User: The target is chemotaxis protein CheE from Brevundimonas sp., possibly just one domain of it.

Target sequence: MSAVRKIYRTSPLAEKMAEPGGITVEEALTQAEAGLASHYDEAMATIRQRLSRLEYLAAEQRPETTAEVYAVAEKLLDLAGFFDTGPLHPAVSSLCDITDHMLHAGRWNWEAVTLHVTAMRLILEGGCRDDAASITLLQGLSRLTGHLRQERPAGA

Starting nanobody, numbered sequentially: QVKLQQSGGGLVQPGGSLRLSCAASESISRTIFAGWYRQAPGNQRELVATIFKDGGTFYADSVKGRFTISRDNAKNTVYLQMNNLEPGDTAVYYCNLLRYGEDDPLKLYWGQGTQVTVSS

Modelled complex:
Amino acid sequence: MSAVRKIYRTSPLAEKMAEPGGITVEEALTQAEAGLASHYDEAMATIRQRLSRLEYLAAEQRPETTAEVYAVAEKLLDLAGFFDTGPLHPAVSSLCDITDHMLHAGRWNWEAVTLHVTAMRLILEGGCRDDAASITLLQGLSRLTGHLRQERPAGA
Amino acid sequence: QVKLQQSGGGLVQPGGSLRLSCAASESISRTIFAGWYRQAPGNQRELVATIFKDGGTFYADSVKGRFTISRDNAKNTVYLQMNNLEPGDTAVYYCNLLRYGEDDPLKLYWGQGTQVTVSS
Repeated sequence: MSAVRKIYRTSPLAEKMAEPGGITVEEALTQAEAGLASHYDEAMATIRQRLSRLEYLAAEQRPETTAEVYAVAEKLLDLAGFFDTGPLHPAVSSLCDITDHMLHAGRWNWEAVTLHVTAMRLILEGGCRDDAASITLLQGLSRLTGHLRQERPAGA
Repeated sequence: QVKLQQSGGGLVQPGGSLRLSCAASESISRTIFAGWYRQAPGNQRELVATIFKDGGTFYADSVKGRFTISRDNAKNTVYLQMNNLEPGDTAVYYCNLLRYGEDDPLKLYWGQGTQVTVSS
């Protein structure tokens, strides 16, 4: 924060850029690129951690954690949508959409969560590439969610 | 409903080999994917290997080059060939598969688990 603001000082700072110890525009761009690369790696590490949490919740299947599944999925979507994560983004979006639907419908399906989390892990470990495996997984998730949205409400 | 029957585990010395089998009660030719997971005591279940309908495969880094997933549609069986086994491979191994039909929802099925122990 503070270092960035000092970089944006007035035009006489351009004169200081010719001095030893000042940075050039070229150096500033290189530093910005390095910072973005570091943020991507940190984002991917965070994505892996949140996916592991979802996997744990899907294995436990405790009724009181359904809202947490949605909350973790939403935080994962923020990162998957901001950075280029290929087919991981639509997989996470699908999880967010279906868990939101299930919470509002008052009916929860842990198999749907498990299938999404499984697909997300496979996509992630496959390098987030748009390949035949990822396409097949996304199609399967789409069919699953379409089916779940057509089911009768529980307790009706 | 698909039932998965696992076999082929056991006790083996380091450097040895085992072949795990996962026999399905119904045809596996239309399975979206089949996979193997493992769970060591006190740990969460982890992905080991996956084979997709089109024959594509994926392996966890810890087993890459040592394990091979395959399937035999005529026998409705998925295999995990495990070579050069290490003590760290000791776990209960679970197969799974994902299927769907024309009007059926997607279902994920799990085998009962097979113990693999690597010990001298």

Reply: Every structure and effect on binding discussed here is computed, not measured.

User: Would p.Phe58Tyr in the nanobody be considered an affinity-maturing mutation?

Reply: No, predicted affinity stays about flat. In CDR2, Phe58 rests against the target's Glu125, whereas tyrosine finds no lasting partner despite its added hydroxyl. That contact seems to matter little. The starting design remains the baseline.

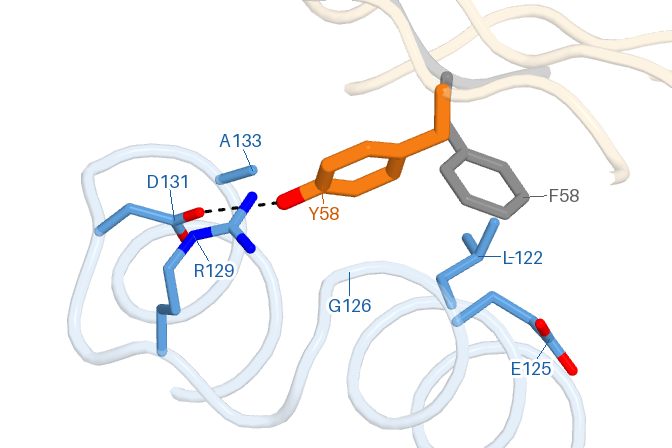
Close-up of p.Phe58Tyr near Leu122, Glu125 and Arg129, with the old side chain gray, the new one orange and target residues blue. Here and below, any dashes link polar atoms that lie close in one sampled model; the description keeps to bonds found in a majority of the models.

User: Categorise p.Phe33Gly: affinity-enhancing, affinity-reducing or affinity-neutral.

Reply: Affinity-reducing, by prediction, so it is dropped. The CDR1 ring of Phe33 covers the target's Thr118, Leu122 and Leu137. Glycine has no side chain to bury this largely greasy patch, which may be why no reliable binding arrangement emerges.

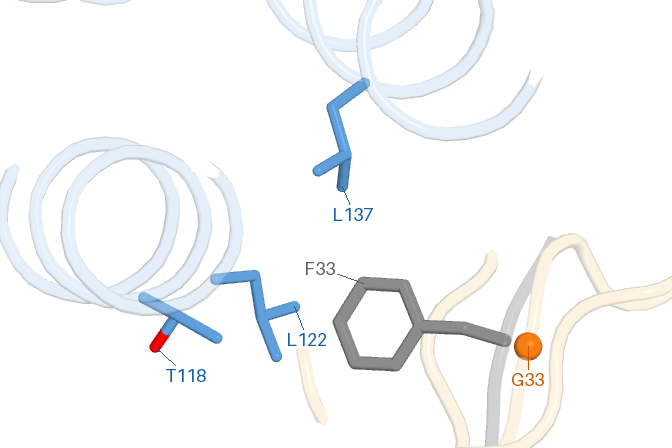
The p.Phe33Gly mutant laid onto the baseline pose, beside target Thr118, Leu122 and Leu137.

User: Does the p.Phe52Ser/p.Asp104Ser mutant still hold onto the target as well as before?

Reply: Yes, it is predicted to hold far better, and it becomes the baseline. In CDR2, Phe52 lies against the target's Ala133 and Leu137, while serine only grazes Ala133. Position 104, in CDR3, has no stable contact before or after. The binder's Phe33 trades target Thr118 for Ala133, and its Tyr100 loses a hydrogen bond to target Arg143. Removing a bulky ring may let the nanobody settle differently, but neither mutation can be credited alone.

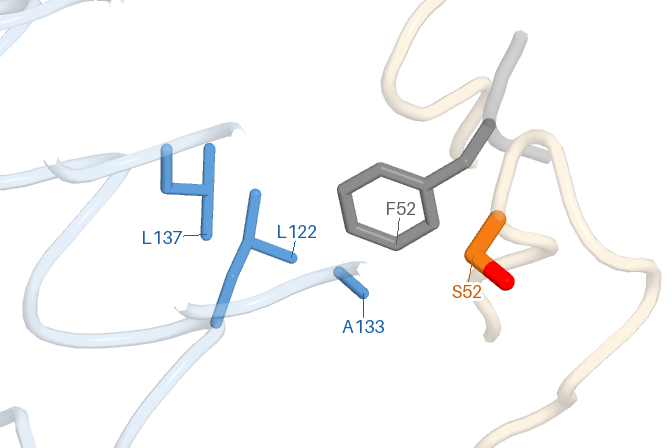
Close-up of p.Phe52Ser with target Leu122, Ala133 and Leu137.

User: Does p.Phe33Gly/p.Tyr100Leu bind less well than this baseline?

Reply: Yes, far less well in the prediction, and the complex cannot be placed with confidence. Phe33 gives up its contacts with target Leu122, Ala133 and Leu137. In CDR3, Tyr100 leans on target Gly140 and Arg143 and hydrogen-bonds to the Gly140 backbone, a bond leucine's side chain cannot make. The pair is discarded, without showing how the blame divides.

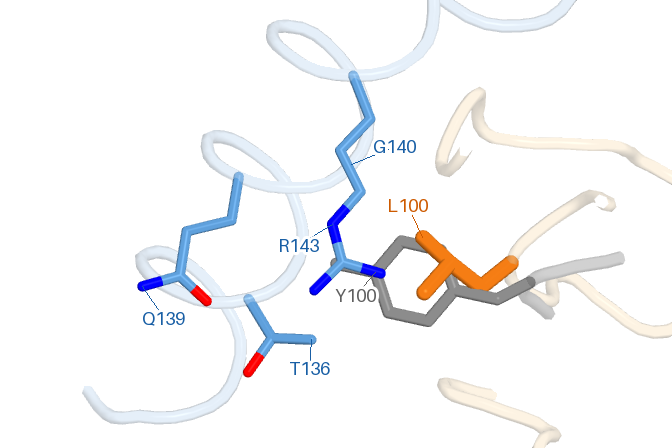
Close-up of p.Tyr100Leu laid onto the baseline pose, near target Thr136, Gly140 and Arg143.

User: Would p.Phe33Gly alone mature affinity on this baseline?

Reply: No, it sharply erodes predicted affinity. With no ring over target Leu122, Ala133 and Leu137, there is again no dependable pose. This mutation is enough to account for the double mutant's loss, and Phe33 stays.

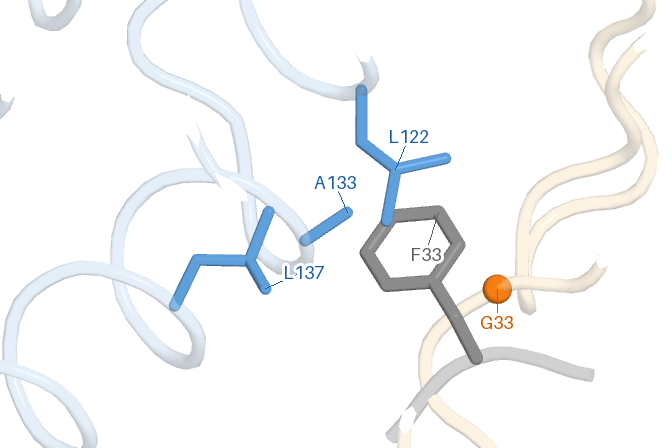
Close-up of p.Phe33Gly with target Leu122, Ala133 and Leu137.

User: Is p.Tyr100Arg affinity-enhancing, affinity-reducing or affinity-neutral?

Reply: Strongly affinity-reducing, as modelled, with no trustworthy placement on the target. Tyrosine lies along target Gly140 and Arg143, so arginine would bring a positive charge beside another one. Repulsion is a plausible cause, and the baseline keeps Tyr100.

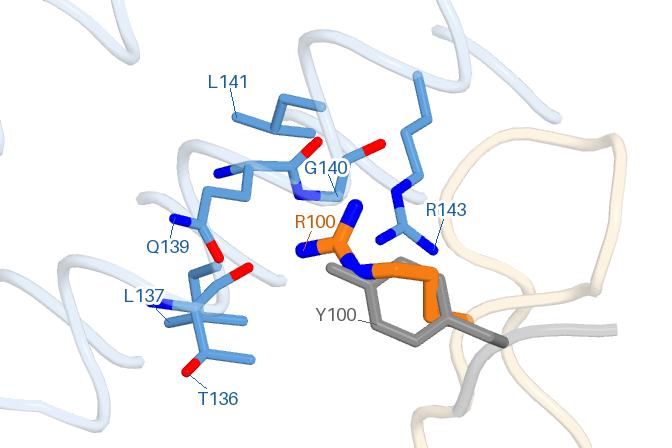
The p.Tyr100Arg mutant laid onto the baseline pose, near target Gln139, Gly140 and Arg143.

User: Does the p.Leu106Tyr mutant keep its hold on the target?

Reply: No, its predicted hold is much weaker. Leu106 in CDR3 sits against target Leu115 and Gly140. Tyrosine keeps both, reaches Leu141 and hydrogen-bonds to the Gly140 backbone. However, the binder's Tyr100 no longer nestles against Gly140, and its framework Gln44 loses a hydrogen bond to the backbone of the target's Ser52. The larger ring may win its contacts by displacing the rest of the binder, so Leu106 is retained.

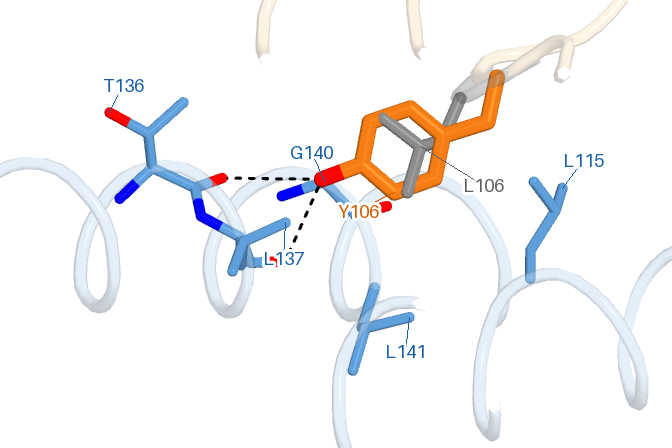
Close-up of p.Leu106Tyr with target Leu115, Gly140 and Leu141.

User: Does p.Ser104Arg bind less well than the baseline?

Reply: No, it is expected to bind about as well. Ser104 has no persistent partner here, and arginine merely brushes target Arg143. This CDR3 position probably leaves a long, charged side chain room to point away. The baseline is unchanged.

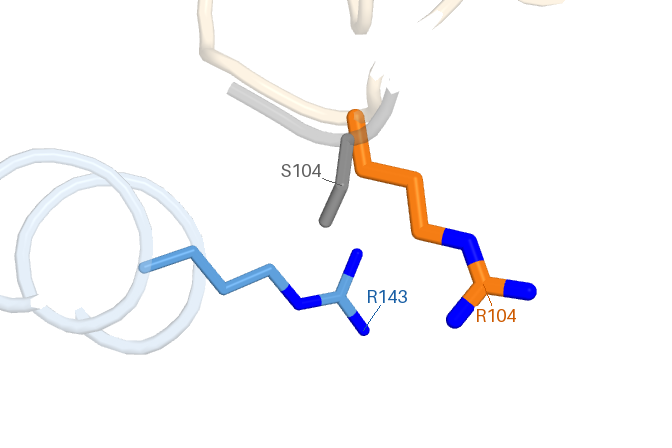
Close-up of p.Ser104Arg with target Arg143.

User: Would p.Lys107Asn count as affinity-maturing?

Reply: No, computed affinity falls steeply and the docking becomes uncertain. Lys107 in CDR3 forms a salt bridge with target Glu111. Asparagine is shorter and uncharged, so it cannot replace that pairing, which likely helps position the loop. Lysine stays.

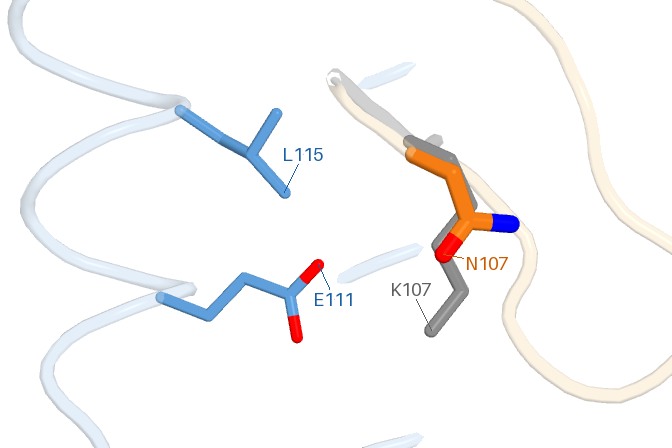
Close-up of p.Lys107Asn with target Glu111 and Leu115.

User: How would you categorise p.Leu108His?

Reply: As heavily affinity-reducing in the prediction, so it is set aside. Leu108 in CDR3 presses against target Thr118, while the histidine mutant has no credible bound pose. A flat, polar ring may be a poor substitute for a branched hydrocarbon against this helix.

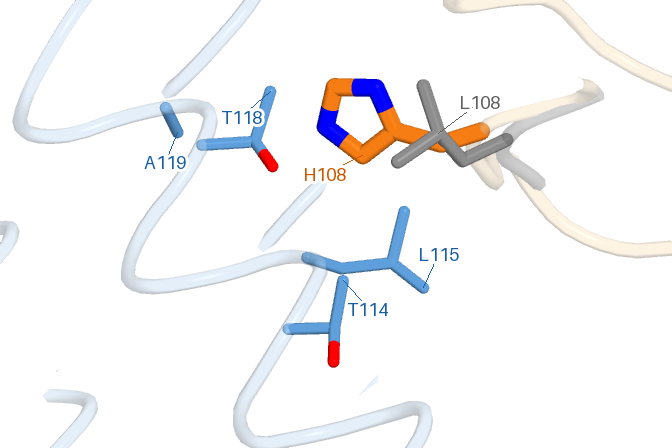
The p.Leu108His mutant laid onto the baseline pose, near target Thr114, Leu115 and Thr118.

User: Does p.Phe33Met/p.Leu106Met hold on as well as before?

Reply: No, it is predicted to hold on far less well. Met33 keeps target Leu122 but lets go of Ala133 and Leu137. Met106 keeps target Leu115 and Gly140 and adds Leu141. Elsewhere, the binder's Leu47 gains target Leu122, its Gln44 leaves target Tyr56, and its Arg30 comes close to the like-charged target Arg143. Flexible methionines may preserve greasiness without preserving shape, though their effects cannot be separated. Neither is kept.

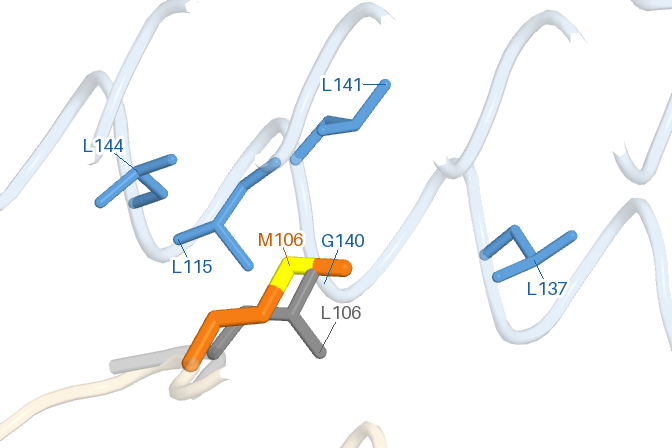
Close-up of p.Leu106Met with target Leu115, Gly140 and Leu141.

User: Does p.Ser52Phe/p.Leu108Phe bind less well than the baseline?

Reply: Yes, much less well by prediction, with no convincing complex. One ring returns to where the binder's Ser52 skims target Ala133, and another replaces Leu108 against target Thr118. Either could crowd the interface, and the baseline stands.

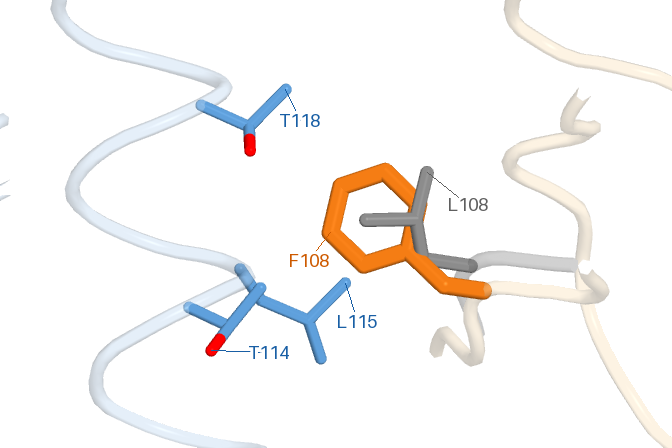
Close-up of p.Leu108Phe with target Thr114, Leu115 and Thr118.

User: Would p.Gly56Asn be an affinity-maturing mutation?

Reply: Yes, it matures predicted affinity and is carried into the baseline. Gly56 in CDR2 has no regular contact, and asparagine only just reaches target Asp131. The larger changes involve its binder neighbours: Lys53 gains a hydrogen bond to target Thr136, and Asp54 gains one to the backbone of target Ala133, despite approaching the like-charged Asp131. The benefit therefore looks indirect, perhaps from reshaping the loop.

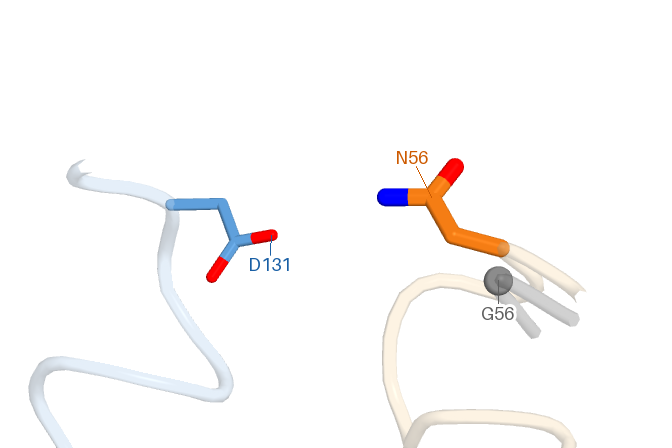
Close-up of p.Gly56Asn with target Asp131.

User: Which category fits p.Leu108Pro: enhancing, reducing or neutral?

Reply: It is predicted to reduce affinity, and is not adopted. Proline touches target Leu115 in place of leucine's Thr118. The binder's Pro105 gains target Gly140, but its Leu98 loses target Leu137. Proline restricts the backbone and lacks an amide hydrogen, so it may bend CDR3 out of its preferred fit.

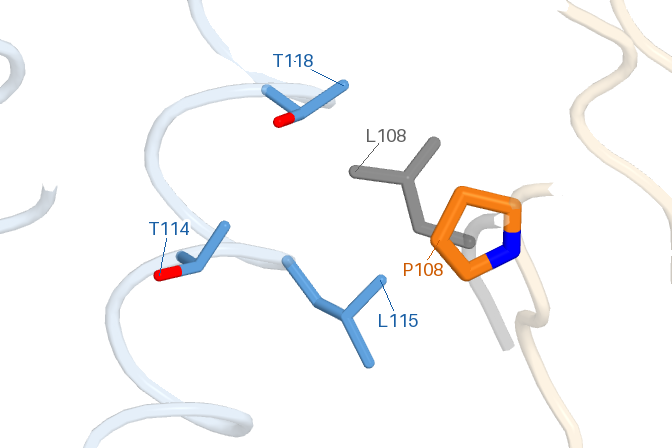
Close-up of p.Leu108Pro with target Thr114, Leu115 and Thr118.

User: Does the p.Ser52Leu mutant still grip the target as well?

Reply: No, the modelled grip is far weaker, and no pose is well supported. The binder's Ser52 makes only glancing contact with target Ala133, yet that need not mean there is space to fill. Together with the earlier Phe52 designs, this suggests that the current arrangement prefers a small residue here. Serine remains.

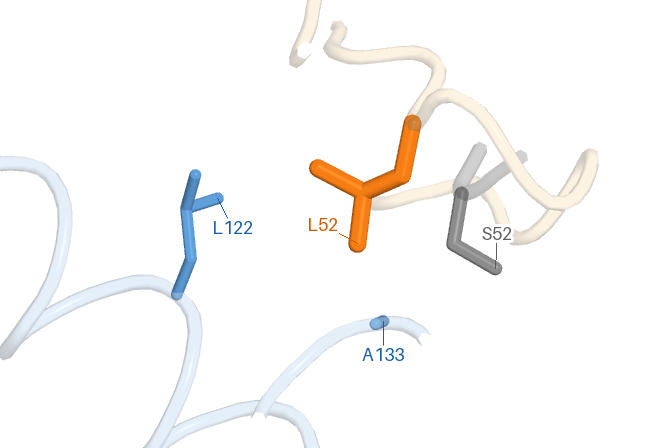
Close-up of p.Ser52Leu with target Leu122 and Ala133.

User: Does p.Pro105Leu bind less well than the baseline?

Reply: No, it is predicted to bind better and becomes the new baseline. Pro105 in CDR3 meets target Arg143, Leu144 and His147. Leucine keeps Arg143 and His147 but not Leu144, while the binder's Leu108 picks up target Leu115. The contacts alone hardly explain the gain, though releasing proline's backbone constraint may let the loop sit more comfortably.

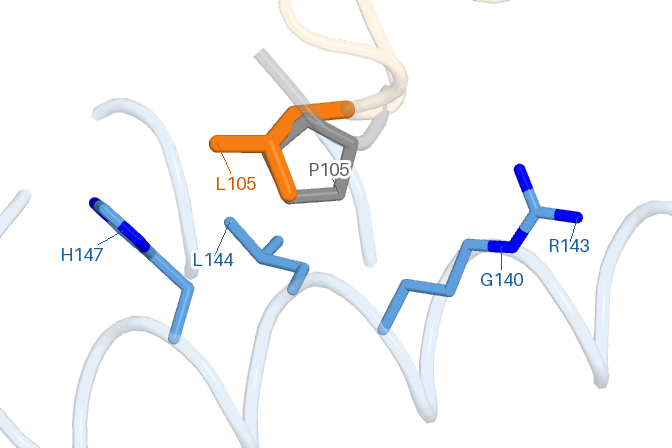
Close-up of p.Pro105Leu with target Arg143, Leu144 and His147.

User: Would p.Ile32Val/p.Phe33Val mature affinity?

Reply: No, it erodes computed affinity. Both CDR1 side chains shrink: Val32 keeps target Thr136 and Leu137 but loses Ala133, and Val33 retains only Leu122. The binder's Lys53 also loses target Ala133 and its hydrogen bond to Thr136. Its Gln44 bonds to the target's Ser52 backbone, and its Asp54 moves away from target Asp131, but these do not compensate. The valines probably leave the patch underfilled, though neither is isolated. Both are dropped.

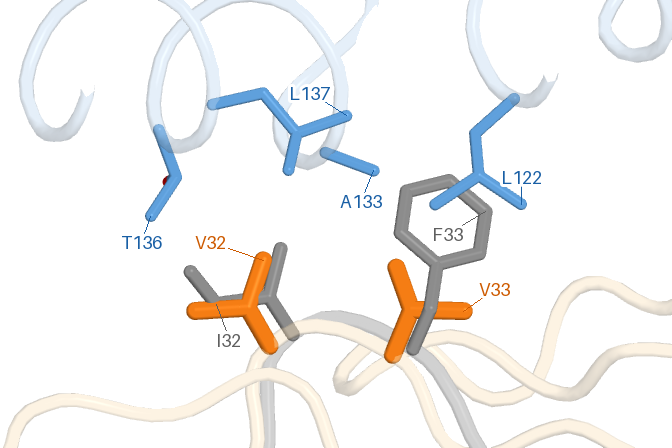
Close-up of p.Ile32Val/p.Phe33Val with target Leu122, Ala133, Thr136 and Leu137.

User: Categorise p.Tyr100Leu on its own.

Reply: Roughly affinity-neutral in the prediction, so the baseline keeps tyrosine. Tyr100 hydrogen-bonds to the backbone of target Thr136 and Gly140 and rests on Gly140 and Arg143, while leucine only skims those residues. The binder's Leu47 gains target Glu125, and its Leu108 loses target Leu115. Tyrosine's bonds thus seem dispensable here, suggesting that arginine's earlier loss reflects its charge more than the missing ring.

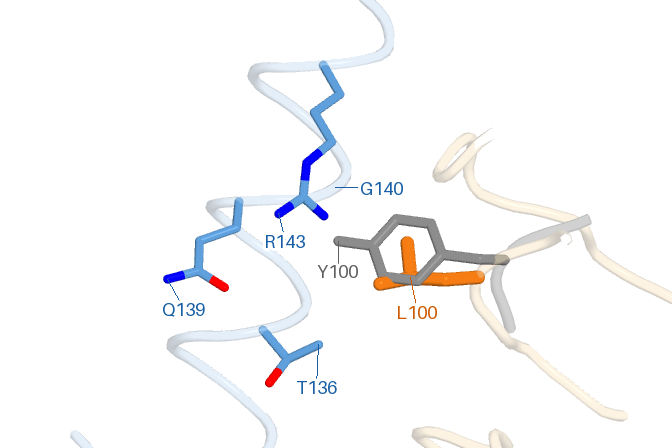
Close-up of p.Tyr100Leu with target Thr136, Gly140 and Arg143.

User: Which design comes out best overall?

Reply: The one carrying p.Phe52Ser/p.Gly56Asn/p.Asp104Ser/p.Pro105Leu. It is predicted to bind far better than the starting nanobody, with a confidently modelled interface.

Final sequence: QVKLQQSGGGLVQPGGSLRLSCAASESISRTIFAGWYRQAPGNQRELVATISKDGNTFYADSVKGRFTISRDNAKNTVYLQMNNLEPGDTAVYYCNLLRYGEDSLLKLYWGQGTQVTVSS

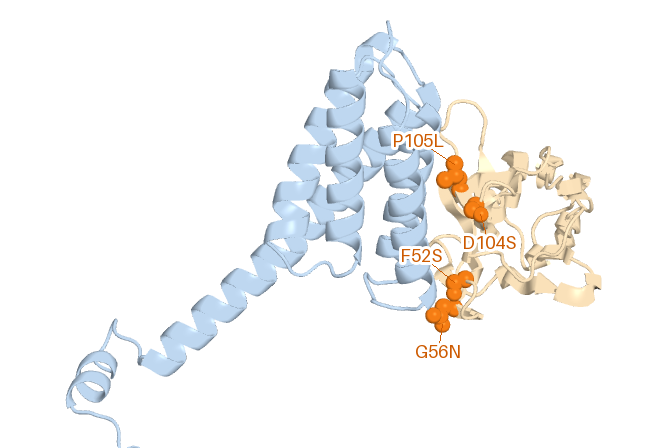
The whole final complex, with the target pale blue, the binder pale orange and side chains that differ from the start as orange spheres.

User: What does this target want from a binder?

Reply: The predictions favor hydrophobic side chains shaped to its helices. Binder Phe33, alongside Ile32, covers the patch around target Leu122, Ala133 and Leu137. Leucines at binder positions 106 and 108 suit target Leu115, Thr118 and Gly140, and leucine at 105 does better than proline beside target Arg143 and His147.

In CDR2, they favor a small serine at 52 and asparagine at 56, with Lys53 and Asp54 supplying hydrogen bonds. They also favor keeping Lys107, although its salt bridge to target Glu111 is not evident in the final model. Binder positions 58 and 104 tolerate some change, and 100 accepts tyrosine or leucine.

They disfavor stripping the ring from 33, adding bulk at 52, and placing arginine at 100, tyrosine at 106, or histidine or proline at 108. Extra contacts at one residue are a poor guide, since the predicted gains seem to depend on how the neighbouring loops settle onto the target.